The nanobody in this study covers a largely helical surface of the flagellar protein FliJ. Two stretches of the target form most of the site, both mixing hydrophobic side chains with polar and charged ones, many of them acidic.

Target sequence: MNYIERIYSELVDLKGTVNILQIEMKEINSKFEDILIKIRETEFNVSQSVEMYKRLQEFLQERRLLRAQIEEMEVQYEILGGDEQLKKYEKALDFKEVKKDREFKKDKKYYRDKKYYNNFREDLKEKAIDLYHIV

Starting nanobody: QVQLQESGGGSVQAGGSLRLSCVASGSISNILVVDWYRQAPGKQRELVAGIAKLGSTYYGDFVKGRFTISRDNAKNTVYLQMDSLKPEDTAVYYCAALVALGELSYRKYWGHGTQVTVSS

Predicted starting complex, target first:
Amino acid sequence: MNYIERIYSELVDLKGTVNILQIEMKEINSKFEDILIKIRETEFNVSQSVEMYKRLQEFLQERRLLRAQIEEMEVQYEILGGDEQLKKYEKALDFKEVKKDREFKKDKKYYRDKKYYNNFREDLKEKAIDLYHIV
Amino acid sequence: QVQLQESGGGSVQAGGSLRLSCVASGSISNILVVDWYRQAPGKQRELVAGIAKLGSTYYGDFVKGRFTISRDNAKNTVYLQMDSLKPEDTAVYYCAALVALGELSYRKYWGHGTQVTVSS
């Protein structure tokens, strides 16, 4: 597997992970609203009030940690060029697959497009250098 | 450190079902997400399904209700139930775990993959 394929896979993985954690954040926020409603509508004795306070503390801490993880990954994704860069990698990989499929069919258009492919690869090199510094 | 072991792959005819298992071991308390990816030959890897620590689930658009991700916390195992399988589902399926190493630090661990082959 070449560098372009590997870097593309990492960028897809990062985007997918952010999406899943954002769904989890929506669930946490919905549960937070449920807790607030219960506090508003329920009379608690002392024991129940202590338990509700502990539950709220744990919940707020988990929400803060999840938000920090999401924000860190979103910053990394945007530094890597985000959706625009992902589309450039997808185009580069599709172009290479077309070349592989046609290697048994010598086509003059394919050889003229080699200059375009090389220029595109140089653009990808510049973006890939940034990816090497993310680890 | 987290180790992931996939199992349950194999060959099945179109319309059939398979259940993949991913058993996690090691330092598993900080796993934020376990997900399944697949990669067919010559294709890019794509997200199939994921399950987050609090139970939220996510599915790729191509799944369209055919697959179900679930978890058994007692066994540290995540399952992918795959029903109504199509030849297009043929791929190597990978389990992956996102682990928090600190407040702003994380790492993704990968299994070795299991082959799923669907014949028409």

Both chains are numbered sequentially, without an antibody numbering scheme. The structures and binding effects described here may be plausible, but all are computed predictions and none has been measured.

At the start, the nanobody's CDR2 lies across the first stretch, at FliJ's Ile20, Ile23, Glu24 and Ile28. CDR3 mainly meets the second, from Arg64 to Gln76, while CDR1 touches both. Each round mutates the baseline, the best nanobody so far, and is judged against it.

## Round 1: L54Y+Y58F

With L54Y+Y58F in CDR2, the modelled interface stays about level, and the baseline stands. Tyr54 keeps the leucine's backbone hydrogen bond to FliJ's Glu24 and its packing against Glu24 and Ile28, and also reaches Glu62 with a hydrogen bond. Phe58 retains the target's Ile20 but loses Ile23, as does the nanobody's Ser56. Gains and losses may cancel, or both may be minor.

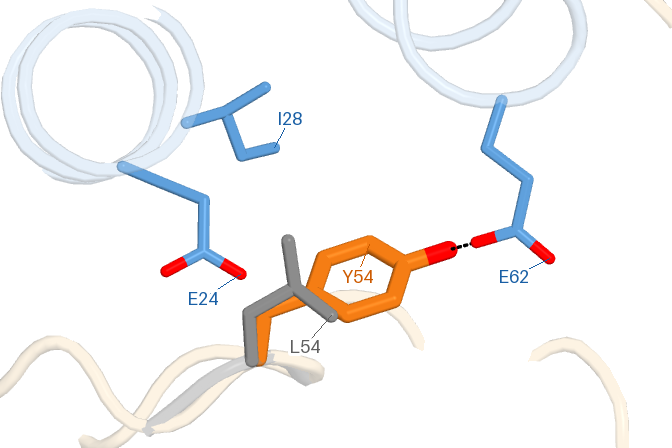
L54Y beside FliJ's Glu24, Ile28 and Glu62, with the old side chain in gray, the new one in orange and target residues in blue. The close-ups each come from a single predicted structure, whose polar contacts are dashed; some don't hold up in repeat predictions, and the text doesn't count them.

## Round 2: V33W+K53Q

V33W+K53Q makes the modelled interface deteriorate sharply, leaving no reliable pose, and is discarded. In the baseline, Val33 of CDR1 rests against FliJ's Ile20 and Leu21, while Lys53 of CDR2 only grazes Glu24. Tryptophan may be too large for the valine's place, and glutamine removes a positive charge near an acidic patch. Either could be responsible.

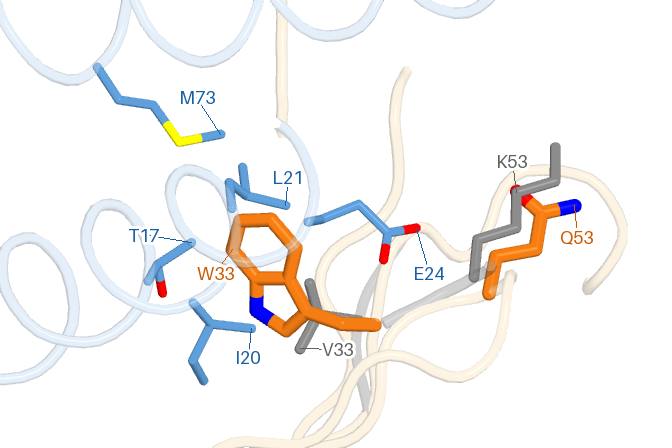
V33W+K53Q laid onto the baseline pose, near FliJ's Ile20, Leu21 and Glu24.

## Round 3: L32F+L54I

Under L32F+L54I, the modelled interface deteriorates severely, and the pair is dropped. Leu32 originally lies against FliJ's Gln69, and Leu54 against Glu24 and Ile28; the variant cannot be placed with confidence. Position 54 accepted tyrosine in round 1, so size alone is an unlikely problem there. Isoleucine's branching next to the backbone, or the larger ring at 32, could be at fault.

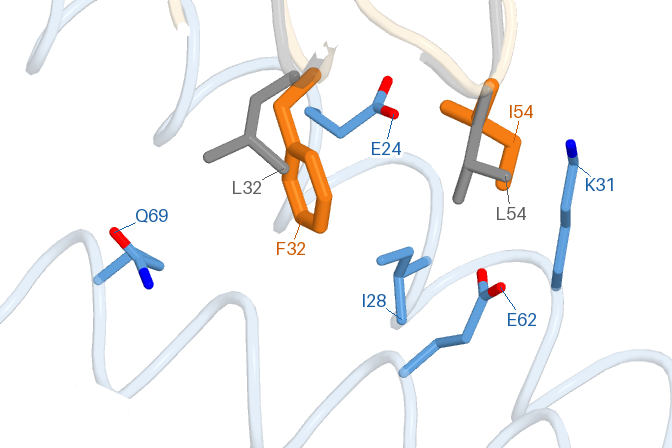
L32F+L54I laid onto the baseline pose, with FliJ's Glu24, Ile28 and Gln69.

## Round 4: A52S+L98E

The modelled interface deteriorates greatly with A52S+L98E, which yields no dependable binding pose and is set aside. Ala52 had packed against the target's Glu24, and Leu98 of CDR3 against Thr17 and Met73. Glutamate would put a charge in that partly hydrophobic setting, near FliJ's acidic Asp13. This seems the likelier cause, although the serine is not tested separately.

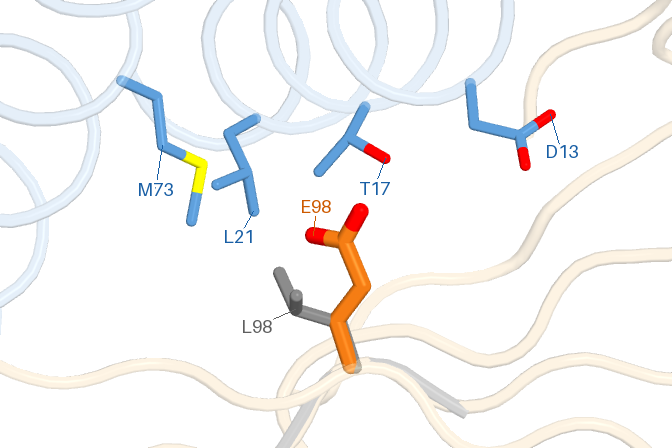
L98E laid onto the baseline pose, among FliJ's Asp13, Thr17, Leu21 and Met73.

## Round 5: Y58L

Y58L improves the modelled interface and enters the baseline. Where the tyrosine lay against FliJ's Ile20 and Ile23, the leucine meets Gly16 and Ile20, and the nanobody's Ala52 now also reaches Ile20. Glycine leaves the helix backbone exposed, and an aliphatic side chain may settle against it more easily than a rigid ring.

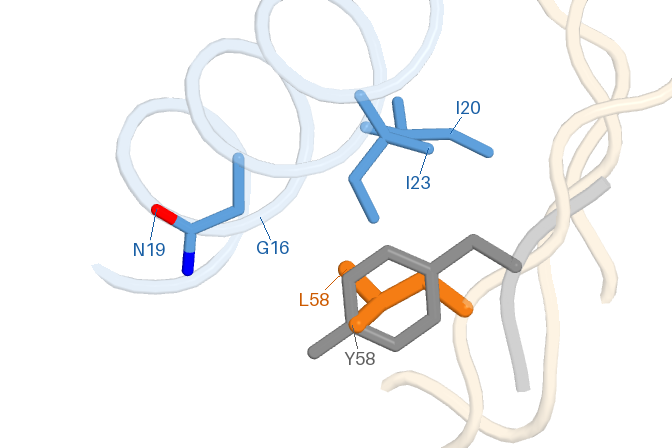
Y58L beside FliJ's Gly16, Ile20 and Ile23.

## Round 6: Y106R

With Y106R in CDR3, the modelled interface improves, and the mutation is carried forward. Arginine preserves the tyrosine's packing against FliJ's Met73 and its hydrogen bond to Gln76, while adding a hydrogen bond to Gln69 and a salt bridge to Glu72. The nanobody's Ser105 gains a backbone hydrogen bond to Gln69, though its Tyr37 loses contact with Asp13. Arginine probably suits this site because its hydrocarbon stem can cover the methionine while its charged tip reaches polar neighbours.

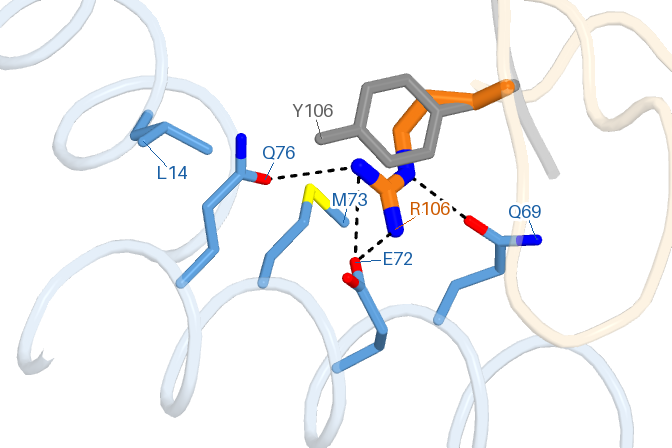
Y106R with FliJ's Gln69, Glu72, Met73 and Gln76.

## Round 7: G102S

G102S leaves the modelled interface essentially unchanged and is not adopted. Like glycine, serine at this CDR3 position hydrogen bonds to FliJ's Gln69 through the backbone. Its small side chain appears to fit without contributing anything.

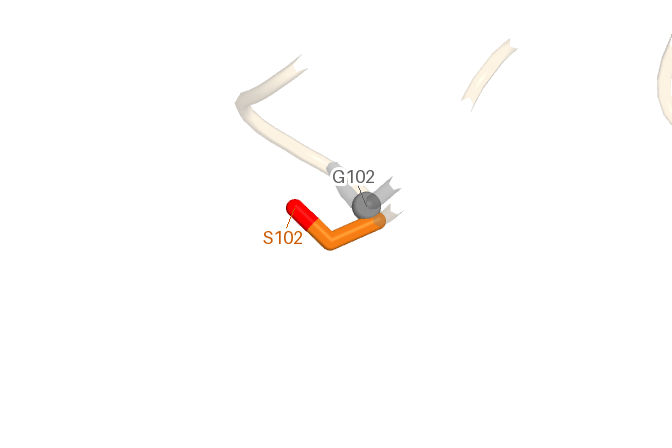
G102S, with no target residue close enough to be drawn.

## Round 8: L58R+A100P

The modelled interface improves under L58R+A100P, and both mutations join the baseline. Arg58 keeps the leucine's packing against FliJ's Ile20 and donates a hydrogen bond to the backbone of Gly16. Pro100 touches the target's Leu65 as alanine did, and may stiffen CDR3. Elsewhere, the nanobody's Gln44 gains a hydrogen bond to Glu5 and its Leu54 reaches Glu27, while the bonds from Ser56 to the Glu24 backbone and from Arg106 to Gln76 disappear. The benefit cannot be divided between the two mutations.

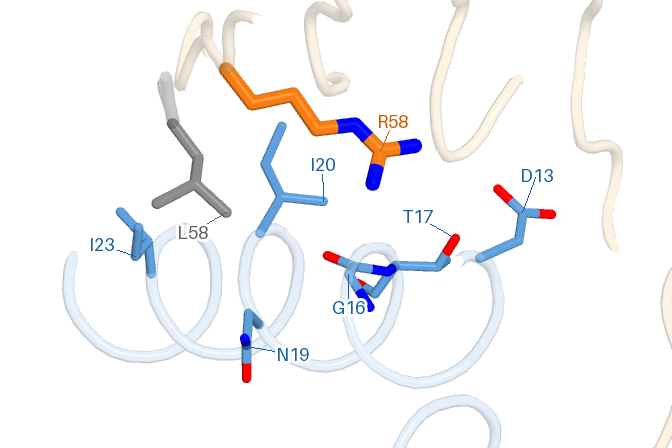
L58R near FliJ's Asp13, Gly16 and Ile20.

## Round 9: N30S+L104R

N30S+L104R makes no appreciable difference to the modelled interface, so the baseline holds. Neither asparagine nor serine at position 30 of CDR1 touches the target consistently. In CDR3, Leu104 by now rests against FliJ's Glu72, and arginine does the same without forming a salt bridge. Placing opposite charges close together does not guarantee that they pair.

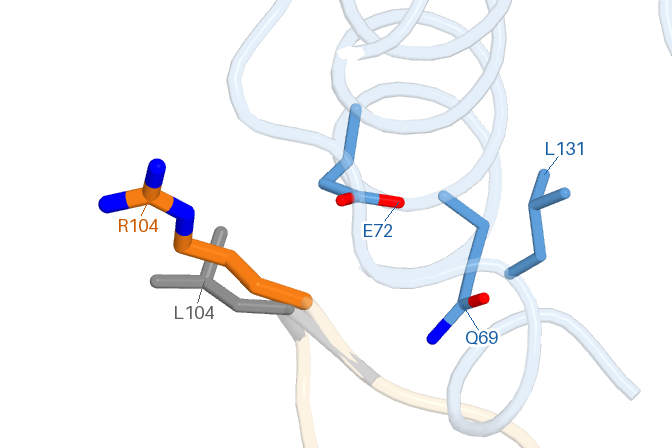
L104R with FliJ's Gln69, Glu72 and Leu131.

## Round 10: E103I+L104Y

After E103I+L104Y, the modelled interface is much as before, and neither mutation is kept. Ile103 gives up the glutamate's salt bridge to FliJ's Arg64, but keeps the packing against Arg64 and Ala68 and the backbone hydrogen bond to Gln69, and adds Leu65. Tyr104 covers the target's Ala68 as well as Glu72. The added packing may compensate for the lost charge pair.

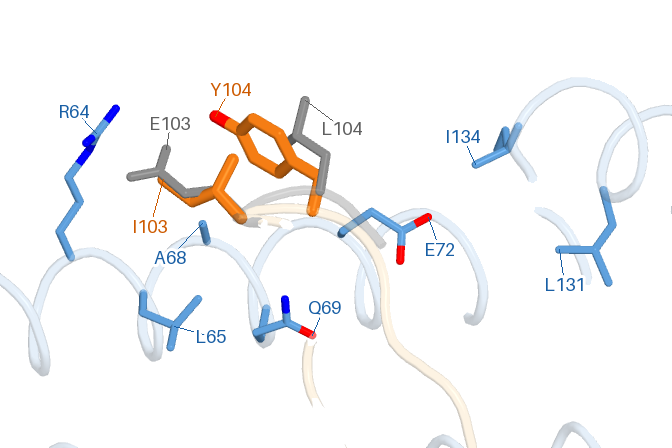
E103I+L104Y along FliJ's Arg64, Leu65, Ala68, Gln69 and Glu72.

## Round 11: N30S

On its own, N30S leaves the modelled interface level and is passed over. Position 30 again has no lasting contact with FliJ. The nanobody's Gln44 picks up Met1, while its Val33 and Glu103 lose packing against Leu21 and Arg64, respectively. Such distant shifts may simply reflect variation between models.

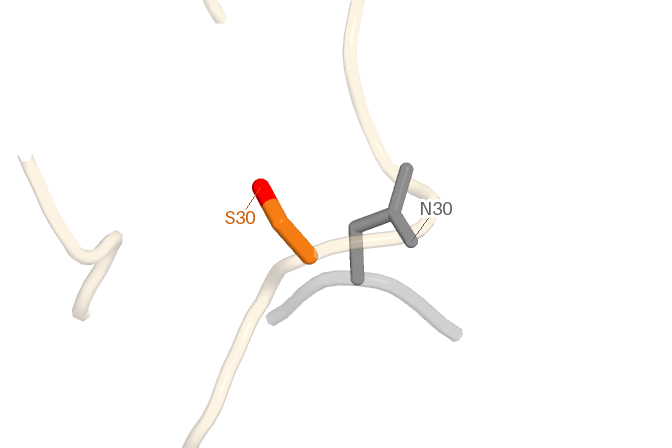
N30S, with the earlier nanobody laid onto the new pose and no target residue close enough to be drawn.

## Round 12: I51W+L104Q

The modelled interface neither improves nor deteriorates with I51W+L104Q, and the baseline is retained. Ile51 of CDR2 only brushes FliJ's Ile20, and tryptophan finds no consistent contact. Gln104 skims the target's Gln69 and Glu72, where leucine packed against Glu72. The nanobody's Ser56 shifts from Ile23 to Ile20, and its Val33 and Gln44 lose contacts with Leu21 and Glu5. Both mutated side chains appear peripheral to the interface.

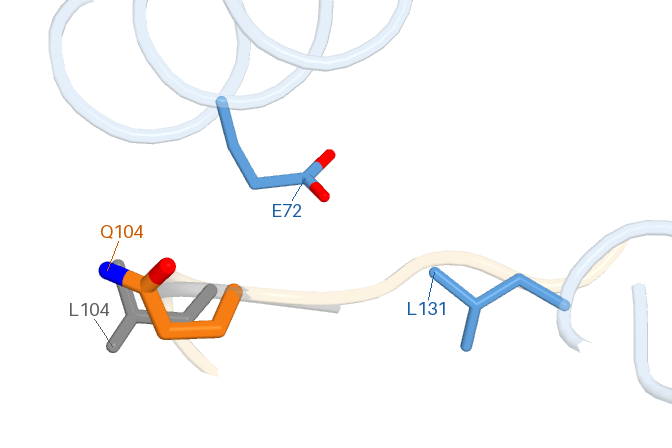
L104Q near FliJ's Glu72 and Leu131.

## Round 13: R58F

R58F causes the modelled interface to deteriorate, so arginine stays. Phenylalanine packs against FliJ's Gly16 and Ile20 but cannot donate the hydrogen bond to the Gly16 backbone. The nanobody also loses Gln44's bond to Glu5 and Glu103's contact with Ala68. This single mutation shows that arginine is favored over phenylalanine, plausibly for its hydrogen bond and positive charge, but does not establish its advantage over leucine.

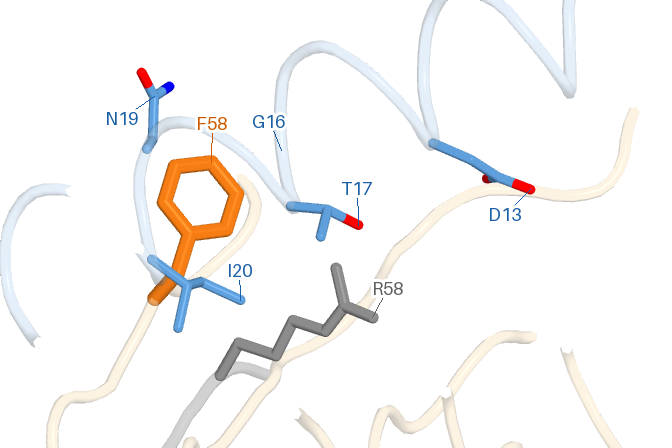
R58F beside FliJ's Asp13, Gly16 and Ile20.

## Round 14: V33I

With V33I, the modelled interface holds steady, and valine remains. In the current baseline, Val33 packs only against FliJ's Leu21, whereas isoleucine also reaches Ile20. The nanobody's Gln44 trades its bond to Glu5 for contact with Met1. There seems to be room for one more carbon at position 33, but little to gain from it.

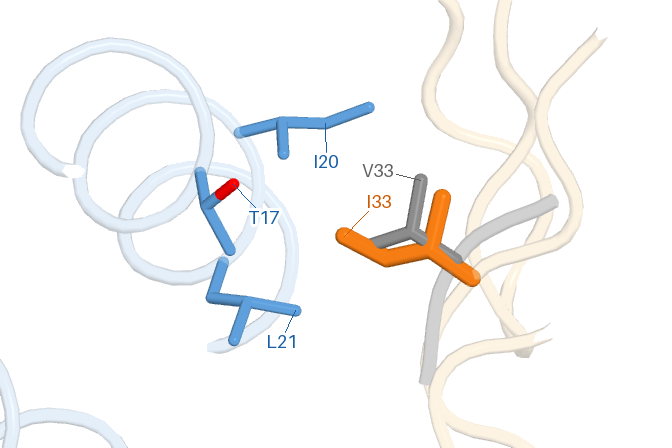
V33I against FliJ's Thr17, Ile20 and Leu21.

## Round 15: L104I

L104I has no clear effect on the modelled interface and is not retained. Isoleucine lies against FliJ's Glu72 just as leucine does. The nanobody's Pro100 and Glu103 lose packing against Leu65 and Arg64, and Gln44 gains Met1, with no evident net cost.

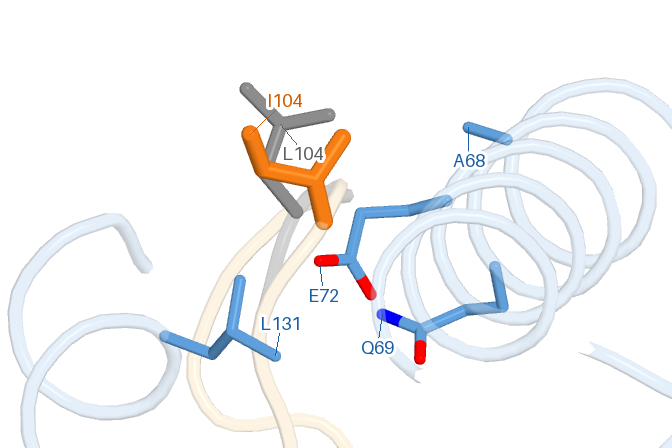
L104I with FliJ's Ala68, Gln69 and Glu72.

## Round 16: T57A+G102L

The modelled interface deteriorates with T57A+G102L, and the baseline is kept. Position 57 of CDR2 scarcely meets FliJ's Ile20 as either threonine or alanine. Leu102, however, loses the backbone hydrogen bond to Gln69 that glycine and serine both make. The nanobody's Pro100 leaves Leu65 and its Glu103 loses Arg64, salt bridge included, although Arg106 regains Gln76. These losses cluster in CDR3, suggesting that leucine distorts the loop, but a contribution from T57A cannot be excluded.

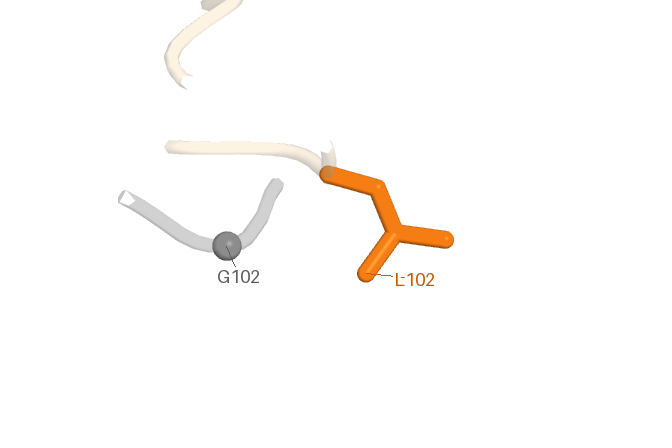
G102L, with no target residue close enough to be drawn.

## What the predictions favor

The best design is the one from round 8, which differs from the start by Y58R+A100P+Y106R. Its modelled interface is greatly improved and confidently predicted.

Final nanobody: QVQLQESGGGSVQAGGSLRLSCVASGSISNILVVDWYRQAPGKQRELVAGIAKLGSTRYGDFVKGRFTISRDNAKNTVYLQMDSLKPEDTAVYYCAALVPLGELSRRKYWGHGTQVTVSS

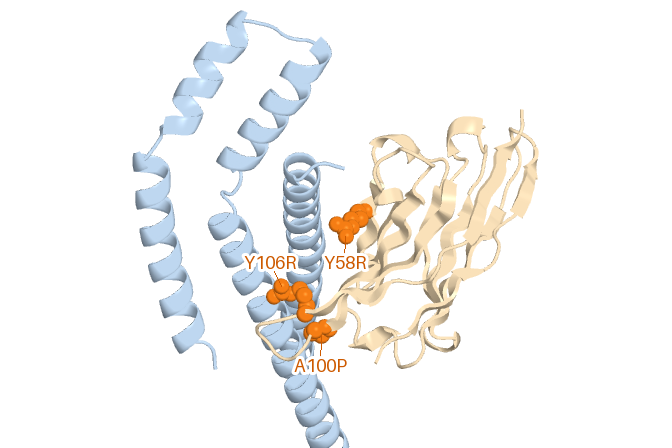
The final complex, with FliJ in pale blue, the nanobody in pale orange and the side chains that differ from the start as orange spheres.

Against this target, the predictions favor side chains that combine hydrophobic packing with a well-placed polar tip. Arginine at nanobody position 58 covers FliJ's Ile20 and bonds to the Gly16 backbone, while arginine at 106 covers Met73 and pairs with Glu72. Positive charge also meets the target's acids in the final model, where the nanobody's Lys53 pairs with Glu62 and its Lys108 with Asp13. The nanobody's Asp35 sits close to Asp13, a possible repulsion that remains untested.

Backbone hydrogen bonds appear to anchor the loops, with CDR2 holding FliJ's Glu24 and CDR3 holding Gln69. The models favor preserving this arrangement with glycine or serine at nanobody position 102, a modest aliphatic residue at 33 and leucine at 54. Proline fits at 100, although its own contribution is unresolved. Positions 30 and 104 tolerate substitution without reward, and 103 can exchange its salt bridge for packing, at least alongside Tyr104.

The predictions argue against an aromatic ring at 58 and, less directly, a bulky residue at 102. They most strongly disfavor V33W+K53Q, L32F+L54I and A52S+L98E. Each was tested only as a pair, but together they suggest avoiding large rings or added negative charge where the nanobody's hydrophobic residues already fit against FliJ's helices.